# Side-chain requirements for a nanobody against a Streptomyces monooxygenase

A binder must pay for the water it strips from polar groups, and it usually recovers that cost by burying nonpolar surface and forming new hydrogen bonds. The site considered here, on a Streptomyces monooxygenase, posed this problem across helices and neighbouring strands, where hydrophobic side chains lay among acidic and basic ones. Every structure was modelled, and every verdict on binding came from calculation rather than experiment.

Target sequence, possibly one domain of the enzyme: MIVMVNTFTLRPDTTAEQFEALFDKVSDLALDHPGYIDHTFVRDQGDPTRYFNVARWENGEEYQNFMKMDAHTAFFPEVIAITEVRPALYEVELEFDESAA

Starting nanobody (VHH), 116 residues: EVQLVESGGGQVETGGSLRLSCQASGSTDDIIVSAWFRQRPGKEREFVATILTRKPRTTYGSSVKGRFTISRDNAKSTVYLQMNSLKPEDTAVYYCYALEFVNQSWGQGTQVTVSS

Computed backbone of the complex, before any changes:
Amino acid sequence: MIVMVNTFTLRPDTTAEQFEALFDKVSDLALDHPGYIDHTFVRDQGDPTRYFNVARWENGEEYQNFMKMDAHTAFFPEVIAITEVRPALYEVELEFDESAA
Amino acid sequence: EVQLVESGGGQVETGGSLRLSCQASGSTDDIIVSAWFRQRPGKEREFVATILTRKPRTTYGSSVKGRFTISRDNAKSTVYLQMNSLKPEDTAVYYCYALEFVNQSWGQGTQVTVSS
Repeated sequence: MIVMVNTFTLRPDTTAEQFEALFDKVSDLALDHPGYIDHTFVRDQGDPTRYFNVARWENGEEYQNFMKMDAHTAFFPEVIAITEVRPALYEVELEFDESAA
Repeated sequence: EVQLVESGGGQVETGGSLRLSCQASGSTDDIIVSAWFRQRPGKEREFVATILTRKPRTTYGSSVKGRFTISRDNAKSTVYLQMNSLKPEDTAVYYCYALEFVNQSWGQGTQVTVSS
């Protein structure tokens, strides 16, 4: 399992509503993709121009397949035009199990 | 990782042309999209053009559409920006950009100055 953290910073002329609507469309592509587990899309309360998307994928290969998918890459020009994007890959060091049944 | 080096900047008169080059090195197979941005004096960095790697779809900012052309030479790992019909408002530092699977990279920039 891998964790991808993408940081987005809005460019000066971009509204939160504009970016959130774009991100929602991009997210829909991931929901049924092989290897997708989940994601959490959050906005920094201290700096409302900043967002983080924390996504879990079964492995790097399935994530790379999603990043290469034509329907996904068609959104990249708009994403990079309206935000500064900083992707980062993380390995899972600890994962807490809420309960054993 | 990818390193990007721009070249081709300089001074040109209004109505003139320049061709910028951005040579990529390192893990260039990881590049998903290449782009040019610019920063005009006293302004924020702004989007100029993109080209997708797998299907070379191009997109342009409204102020440069019809005058600038982005292209790519895969054999040389080089992205170009052909700038025609240059105007004084095109004066800026032009930056090459690459988005990768798990990184992004910026070049150091190249100065373009358009004199009247």

Numbering is sequential along each chain rather than by an antibody scheme. In each round, a script made substitutions in the binder, and the variant was compared with the reference, the best design so far. Only an improvement replaced the reference.

## 1. Tyr97→Gly

Tyr97→Gly, in CDR3, was predicted to be damaging. The tyrosine had rested against target Ile80, whereas the glycine variant could not be placed reliably on the target. Removing the ring probably sacrificed nonpolar contact, support for the binder's own structure, or both.

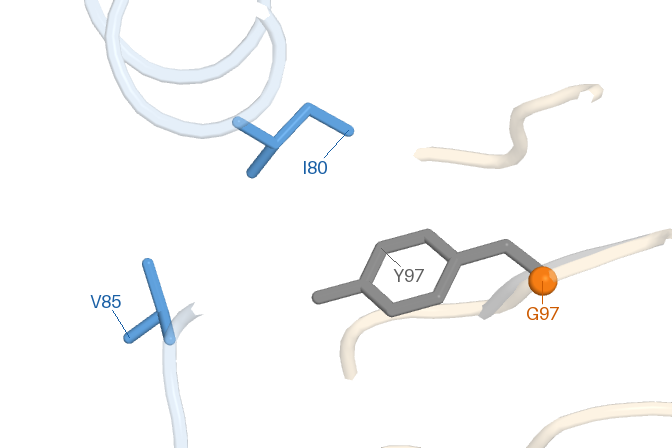
Tyr97→Gly beside target Ile80 and Val85, with the old side chain in gray, the new in orange and target residues in blue, as in all close-ups. Here and below, any dashes link polar atoms that lie close in one sampled model; the discussion ignores those that don't recur across predictions.

## 2. Thr28→Val

The CDR1 substitution Thr28→Val was predicted to be tolerated. Neither residue touched the target consistently, so exchanging a hydroxyl for a methyl group presumably had little bearing on the interface.

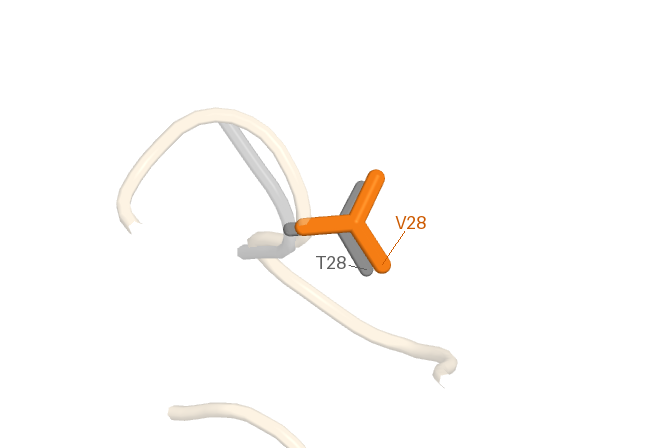
Thr28→Val, with no target residue near enough to be drawn.

## 3. Asn103→Gln

Lengthening a CDR3 amide through Asn103→Gln was expected to leave affinity essentially unchanged. Both side chains only grazed target Pro87. Elsewhere, binder Arg57 gained a hydrogen bond to the backbone of target Ala74, without evident benefit.

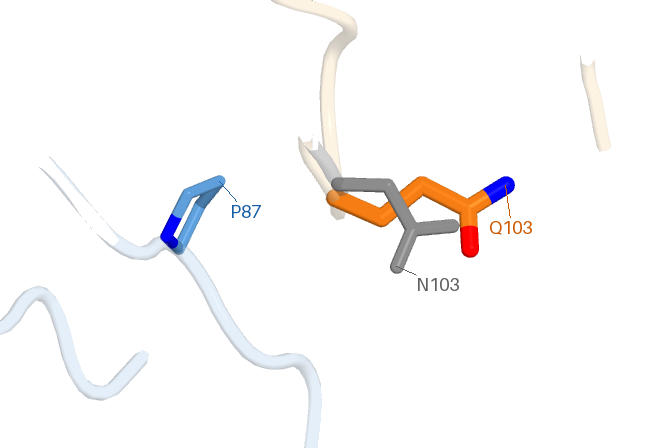
Asn103→Gln near target Pro87.

## 4. Leu52→Ile

Leu52→Ile, in CDR2, was predicted to be tolerated. Both isomers lay against the helical target residues Thr73 and Pro77, suggesting that moving the branch preserved enough nonpolar contact in this design.

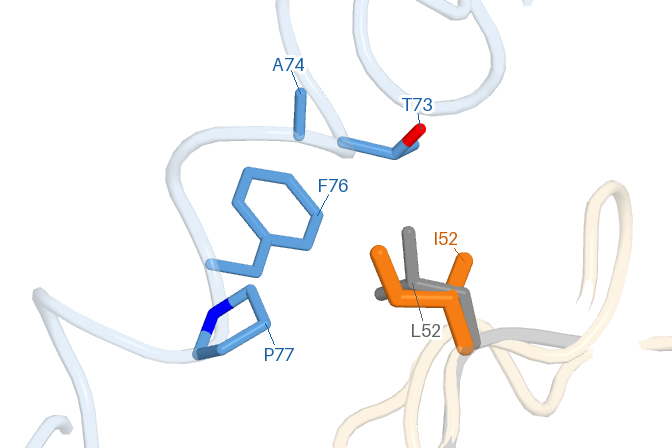
Leu52→Ile among target Thr73, Ala74, Phe76 and Pro77.

## 5. Arg57→Gln

Arg57→Gln, in CDR2, was expected to enhance affinity, and the variant became the reference. Arginine had brushed target Ala74, while glutamine lightly touched both Ala74 and Pro77. These faint contacts explained little, although a neutral amide may have been easier to accommodate than a charge beside nonpolar residues.

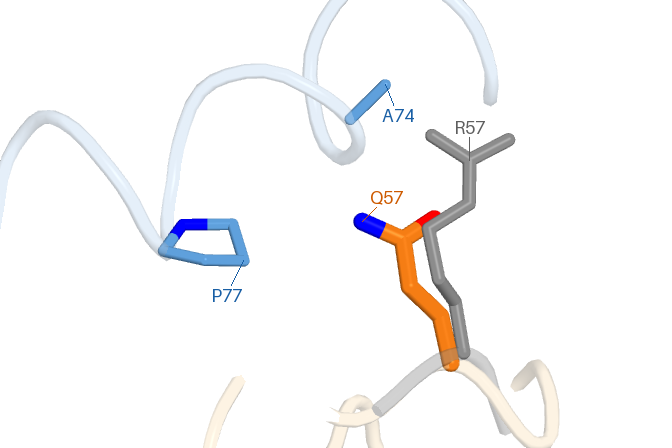
Arg57→Gln near target Ala74 and Pro77.

## 6. Ile32→Leu

In CDR1, Ile32→Leu was predicted to be advantageous and was carried forward. Leucine kept the contacts with target Met67 and Phe76, and neighbouring binder Val33 met target Ile80, as it had in the starting design. Branching farther from the backbone may have let the loop settle more comfortably on this hydrophobic patch.

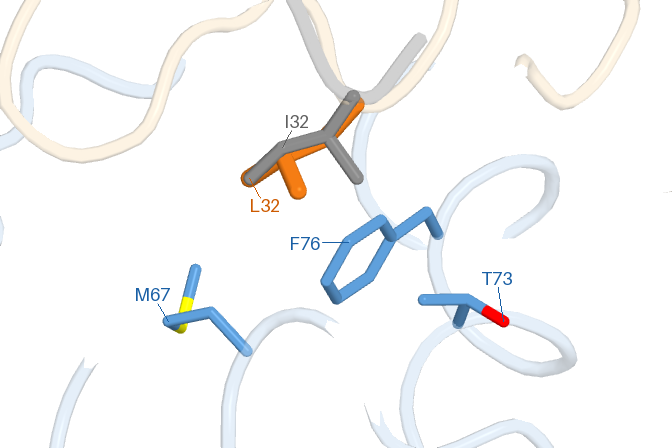
Ile32→Leu beside target Met67, Thr73 and Phe76.

## 7. Ala35→Leu

Ala35→Leu, in CDR1, was expected to reduce affinity sharply. Leucine pressed against target Ile80, which alanine had only skimmed. Binder Leu99 also reached Ile80, but binder Val33 and Thr50 lost it, and binder Gln104 traded its hydrogen bond to the target Val85 backbone for contact with Pro87. The added bulk probably crowded an already occupied space.

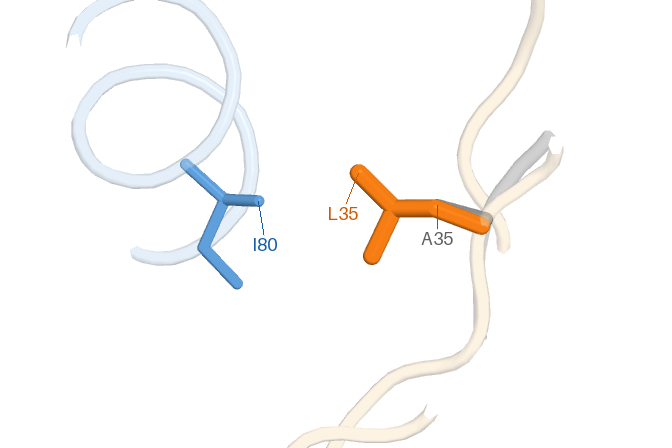
Ala35→Leu beside target Ile80.

## 8. Leu32→Met and Lys55→Gln

Together, Leu32→Met in CDR1 and Lys55→Gln in CDR2 were predicted to be damaging. Methionine retained target Met67 and Phe76 and also reached Lys68. Glutamine hydrogen-bonded to target Asp70, against which lysine had rested, and binder Glu44 lost target Pro12. Greater flexibility at position 32 or the loss of a positive charge beside an acid could have been responsible, but the two were not separated.

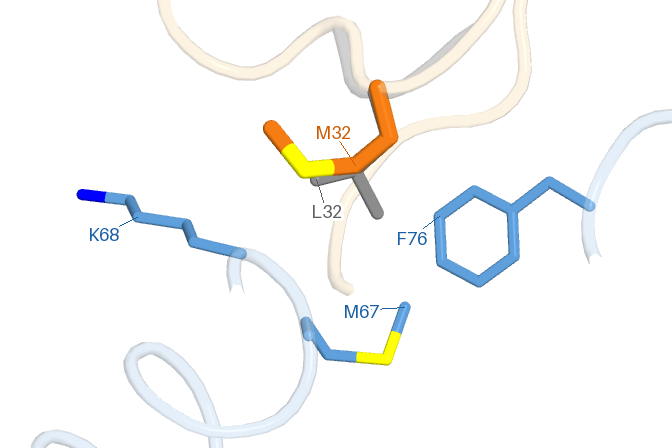
Leu32→Met beside target Met67, Lys68 and Phe76.

## 9. Gln104→Glu

No appreciable change in affinity was expected from Gln104→Glu in CDR3. Glutamine had hydrogen-bonded to the backbone of target Val85. Glutamate instead formed a salt bridge with target Arg86, while lying close to the like charge of target Glu84. Attraction may have been offset by repulsion and the lost bond.

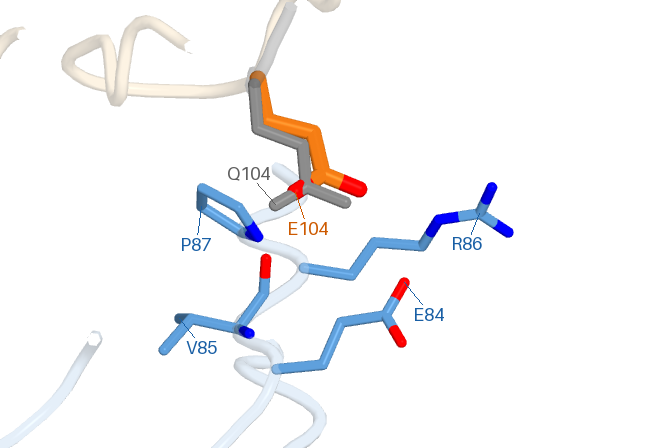
Gln104→Glu near target Glu84, Val85, Arg86 and Pro87.

## 10. Leu52→Ser

Leu52→Ser was predicted to be severely damaging. Serine kept target Pro77 but lost Thr73, and binder Glu44 and Gln104 also lost their target contacts. Binder Arg54 gained a hydrogen bond to the target Lys68 backbone and a salt bridge with Asp70, while binder Gln57 settled against target Ala74. These additions apparently could not replace leucine's nonpolar fit to the helix.

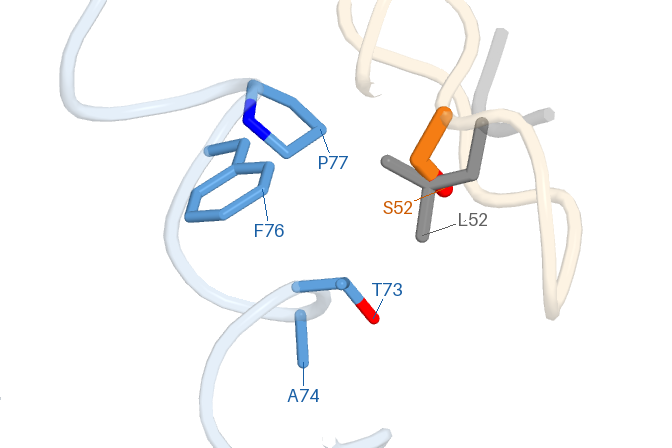
Leu52→Ser among target Thr73, Ala74, Phe76 and Pro77.

## 11. Tyr97→Phe

Removing a hydroxyl through Tyr97→Phe was predicted to be tolerated. The ring remained against target Ile80, although binder Gln104 lost its hydrogen bond to the target Val85 backbone. Taken with round 1, this suggested that the ring mattered more than the hydroxyl.

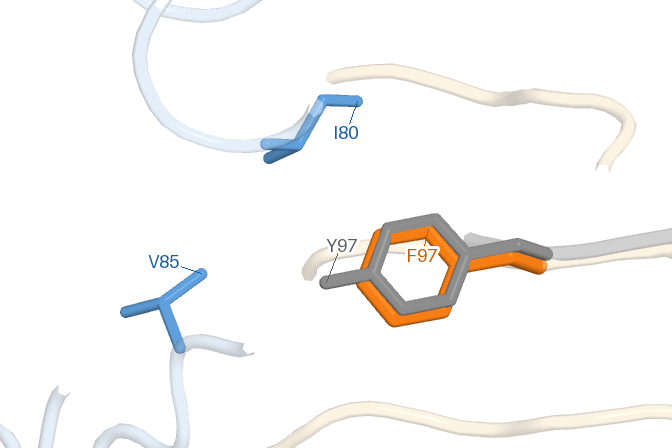
Tyr97→Phe beside target Ile80 and Val85.

## 12. Arg54→Leu and Phe101→Trp

Arg54→Leu in CDR2, combined with Phe101→Trp in CDR3, was expected to reduce affinity. Leucine stayed against target Lys68, which binder Leu32 now also touched. Phenylalanine had contacted target Gln64, Met67 and Lys68, with a backbone hydrogen bond to Tyr63. Tryptophan gave up that bond and Lys68, spreading instead over target Gly60, Tyr63, Gln64, Met67 and Leu89. Either the shifted ring or the loss of arginine's charge might have accounted for the result.

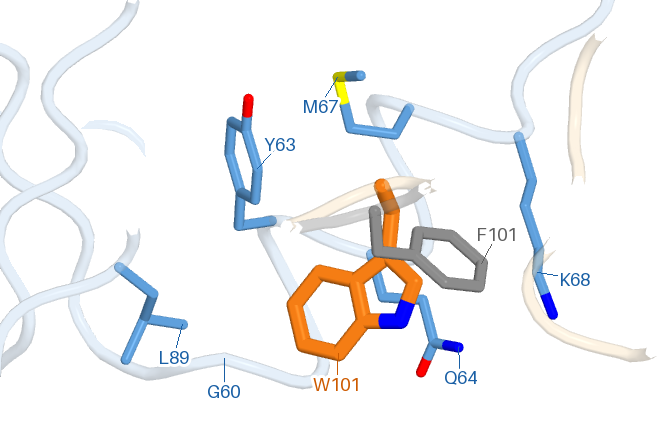
Phe101→Trp among target Gly60, Tyr63, Gln64, Met67, Lys68 and Leu89.

## 13. Val33→Ala and Gln104→Glu

Pairing Val33→Ala in CDR1 with Gln104→Glu was predicted to be advantageous, and both entered the reference. Valine had contacted target Phe76 and Ile80, whereas alanine only grazed Ile80. Glutamate lay against target Arg86, in place of glutamine's bond to the Val85 backbone. The binder's framework residues Phe37 and Phe47 now reached target Ile80, and its Leu52 reached target Phe76, while its Glu44, Thr50 and Thr59 lost contacts.

Glu104 alone had been neutral on the same reference, pointing to alanine or to the combination. A smaller residue at position 33 may have let the surrounding hydrophobic groups close in.

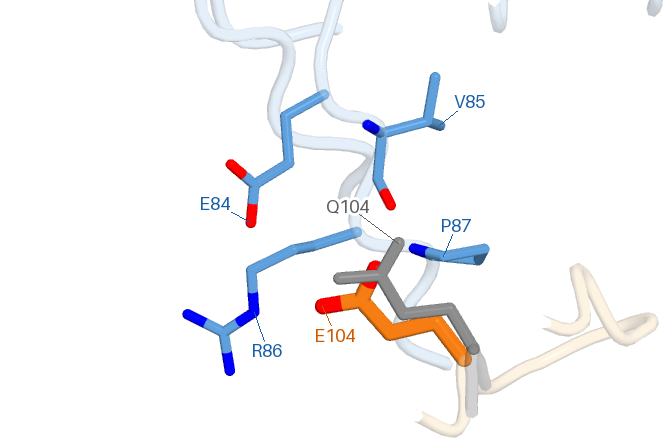
Gln104→Glu near target Glu84, Val85, Arg86 and Pro87.

## 14. Phe101→Pro

Phe101→Pro was predicted to be tolerated. Proline kept target Gln64 and Met67 but lost Lys68 and the backbone hydrogen bond to Tyr63. Binder Leu32 and Val102 picked up target Lys68 and Tyr63, respectively, perhaps compensating, although binder Leu52 lost target Phe76. Neither the aromatic ring nor the bond appeared essential.

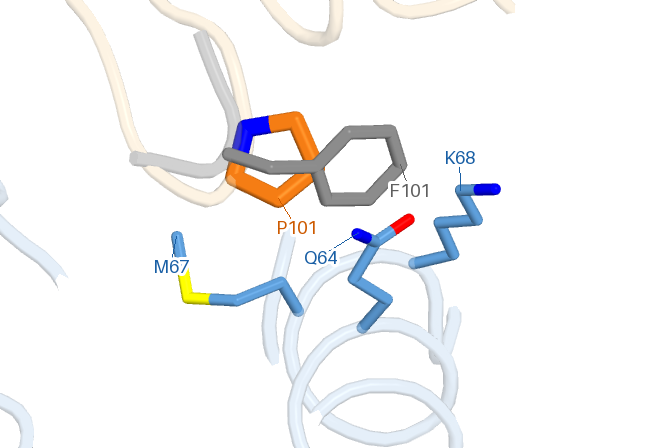
Phe101→Pro beside target Gln64, Met67 and Lys68.

## 15. Gln57→Ile and Phe101→Pro

Affinity was expected to hold steady with Gln57→Ile and Phe101→Pro together. Glutamine had by now been hydrogen-bonding to the target Ala74 backbone and resting on Pro77, whereas isoleucine merely brushed Pro77. Proline behaved as before. Binder Lys55 lost target Asp70, but binder Arg54 formed a salt bridge with it. As proline alone was neutral, the amide at position 57 seemed dispensable.

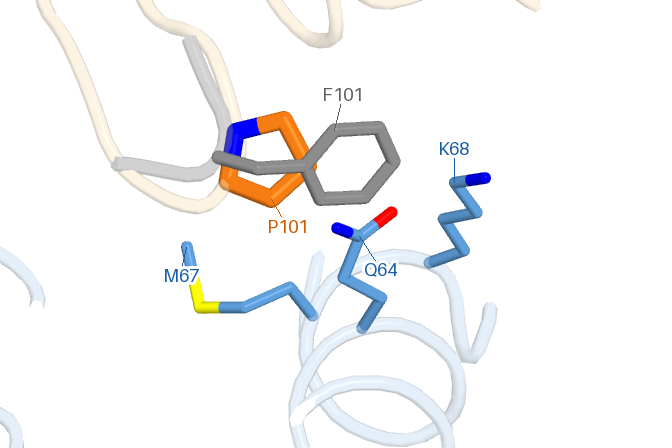
Phe101→Pro beside target Gln64, Met67 and Lys68, in the doubly substituted variant.

## 16. Leu52→Phe

A large reduction in affinity was expected from Leu52→Phe. Leucine had nestled among target Thr73, Phe76 and Pro77, but the phenylalanine variant gave no dependable binding arrangement. The rigid ring was probably too bulky for that space.

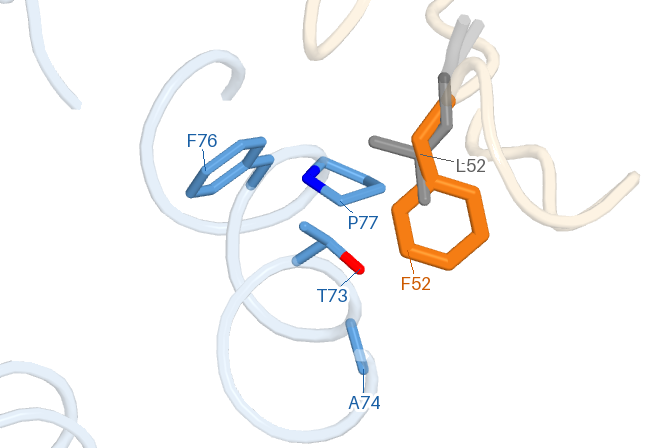
Leu52→Phe among target Thr73, Ala74, Phe76 and Pro77.

## 17. Leu52→Met

Leu52→Met was predicted to be highly damaging. Methionine retained target Thr73, Phe76 and Pro77. Binder Gln57 lost its hydrogen bond to the target Ala74 backbone, but that bond had seemed dispensable in round 15, so the contacts did not explain the penalty. A compact, branched shape may have mattered more than hydrophobicity alone.

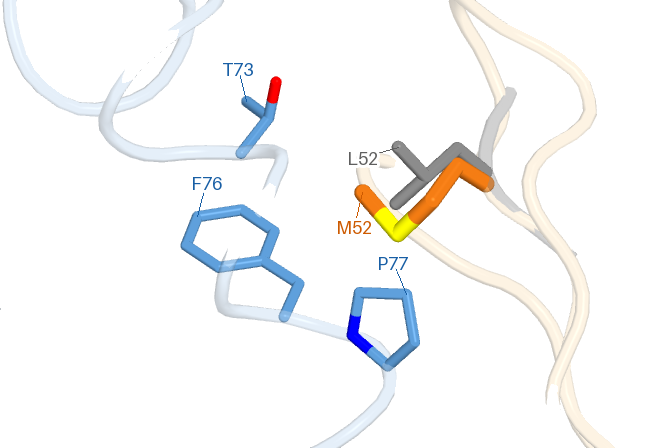
Leu52→Met beside target Thr73, Phe76 and Pro77.

## 18. Phe101→Tyr

Phe101→Tyr was predicted to be tolerated. Tyrosine preserved the backbone hydrogen bond to target Tyr63 and the contacts with Gln64, Met67 and Lys68. Its hydroxyl found no new partner on the target.

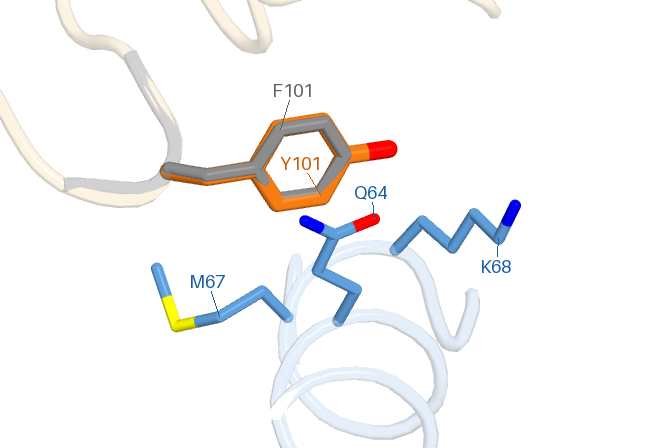
Phe101→Tyr beside target Gln64, Met67 and Lys68.

## 19. Leu32→Pro and Leu52→Ile

The combination of Leu32→Pro and Leu52→Ile was expected to reduce affinity greatly. Proline kept target Phe76 but lost Met67, and isoleucine kept target Thr73 and Pro77 but lost Phe76. Binder Ala33 and Arg54 gained contacts, while binder Lys55 and Gln57 lost them. Proline, which constrains the backbone, was the likelier cause, but isoleucine had been tolerated only on an earlier reference and could not be excluded.

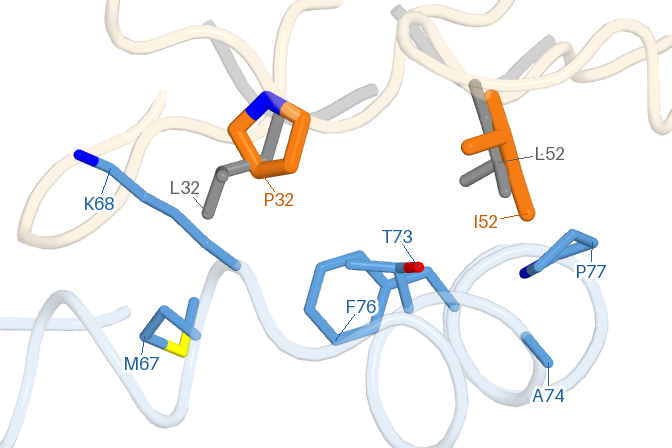
Leu32→Pro and Leu52→Ile among target Met67, Lys68, Thr73, Ala74, Phe76 and Pro77.

## The resulting design and the preferences of the site

The best design was that of round 13, carrying Ile32→Leu, Val33→Ala, Arg57→Gln and Gln104→Glu. It was expected to have much higher affinity than the starting nanobody, and its interface was modelled with confidence.

Final sequence: EVQLVESGGGQVETGGSLRLSCQASGSTDDILASAWFRQRPGKEREFVATILTRKPQTTYGSSVKGRFTISRDNAKSTVYLQMNSLKPEDTAVYYCYALEFVNESWGQGTQVTVSS

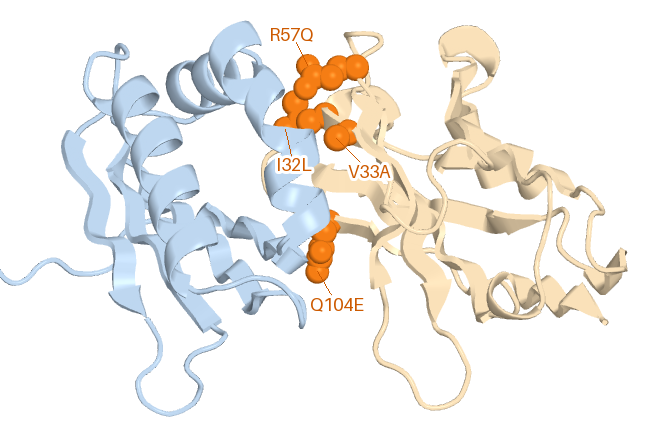
The final complex, with the target in pale blue, the binder in pale orange and side chains that differ from the start as orange spheres.

The predictions favored a closely fitted nonpolar surface over target Met67, Thr73, Phe76, Pro77 and Ile80. In the binder, this meant leucine at position 32, a branched aliphatic residue at 52 (leucine being best supported), and an aromatic ring at 97. Alanine at 33 and 35 appeared to leave room around target Ile80. Binder Phe37, Phe47, Thr50, Leu99 and Val102 completed the nonpolar contacts but were never varied.

Other binder positions were more permissive. Position 101 accepted phenylalanine, tyrosine or proline, an uncharged residue was favored at 57, and glutamate at 104 was compatible with target Arg86. Keeping Arg54 and Lys55 near target Asp70 was the cautious choice, since each was replaced only within an unfavorable pair.

The predictions argued against glycine at 97, leucine at 35, and serine, phenylalanine or methionine at 52. Less certainly, they disfavored methionine or proline at 32 and tryptophan at 101. Overall, they favored side chains of the appropriate size and shape over added bulk or extra polar bonds.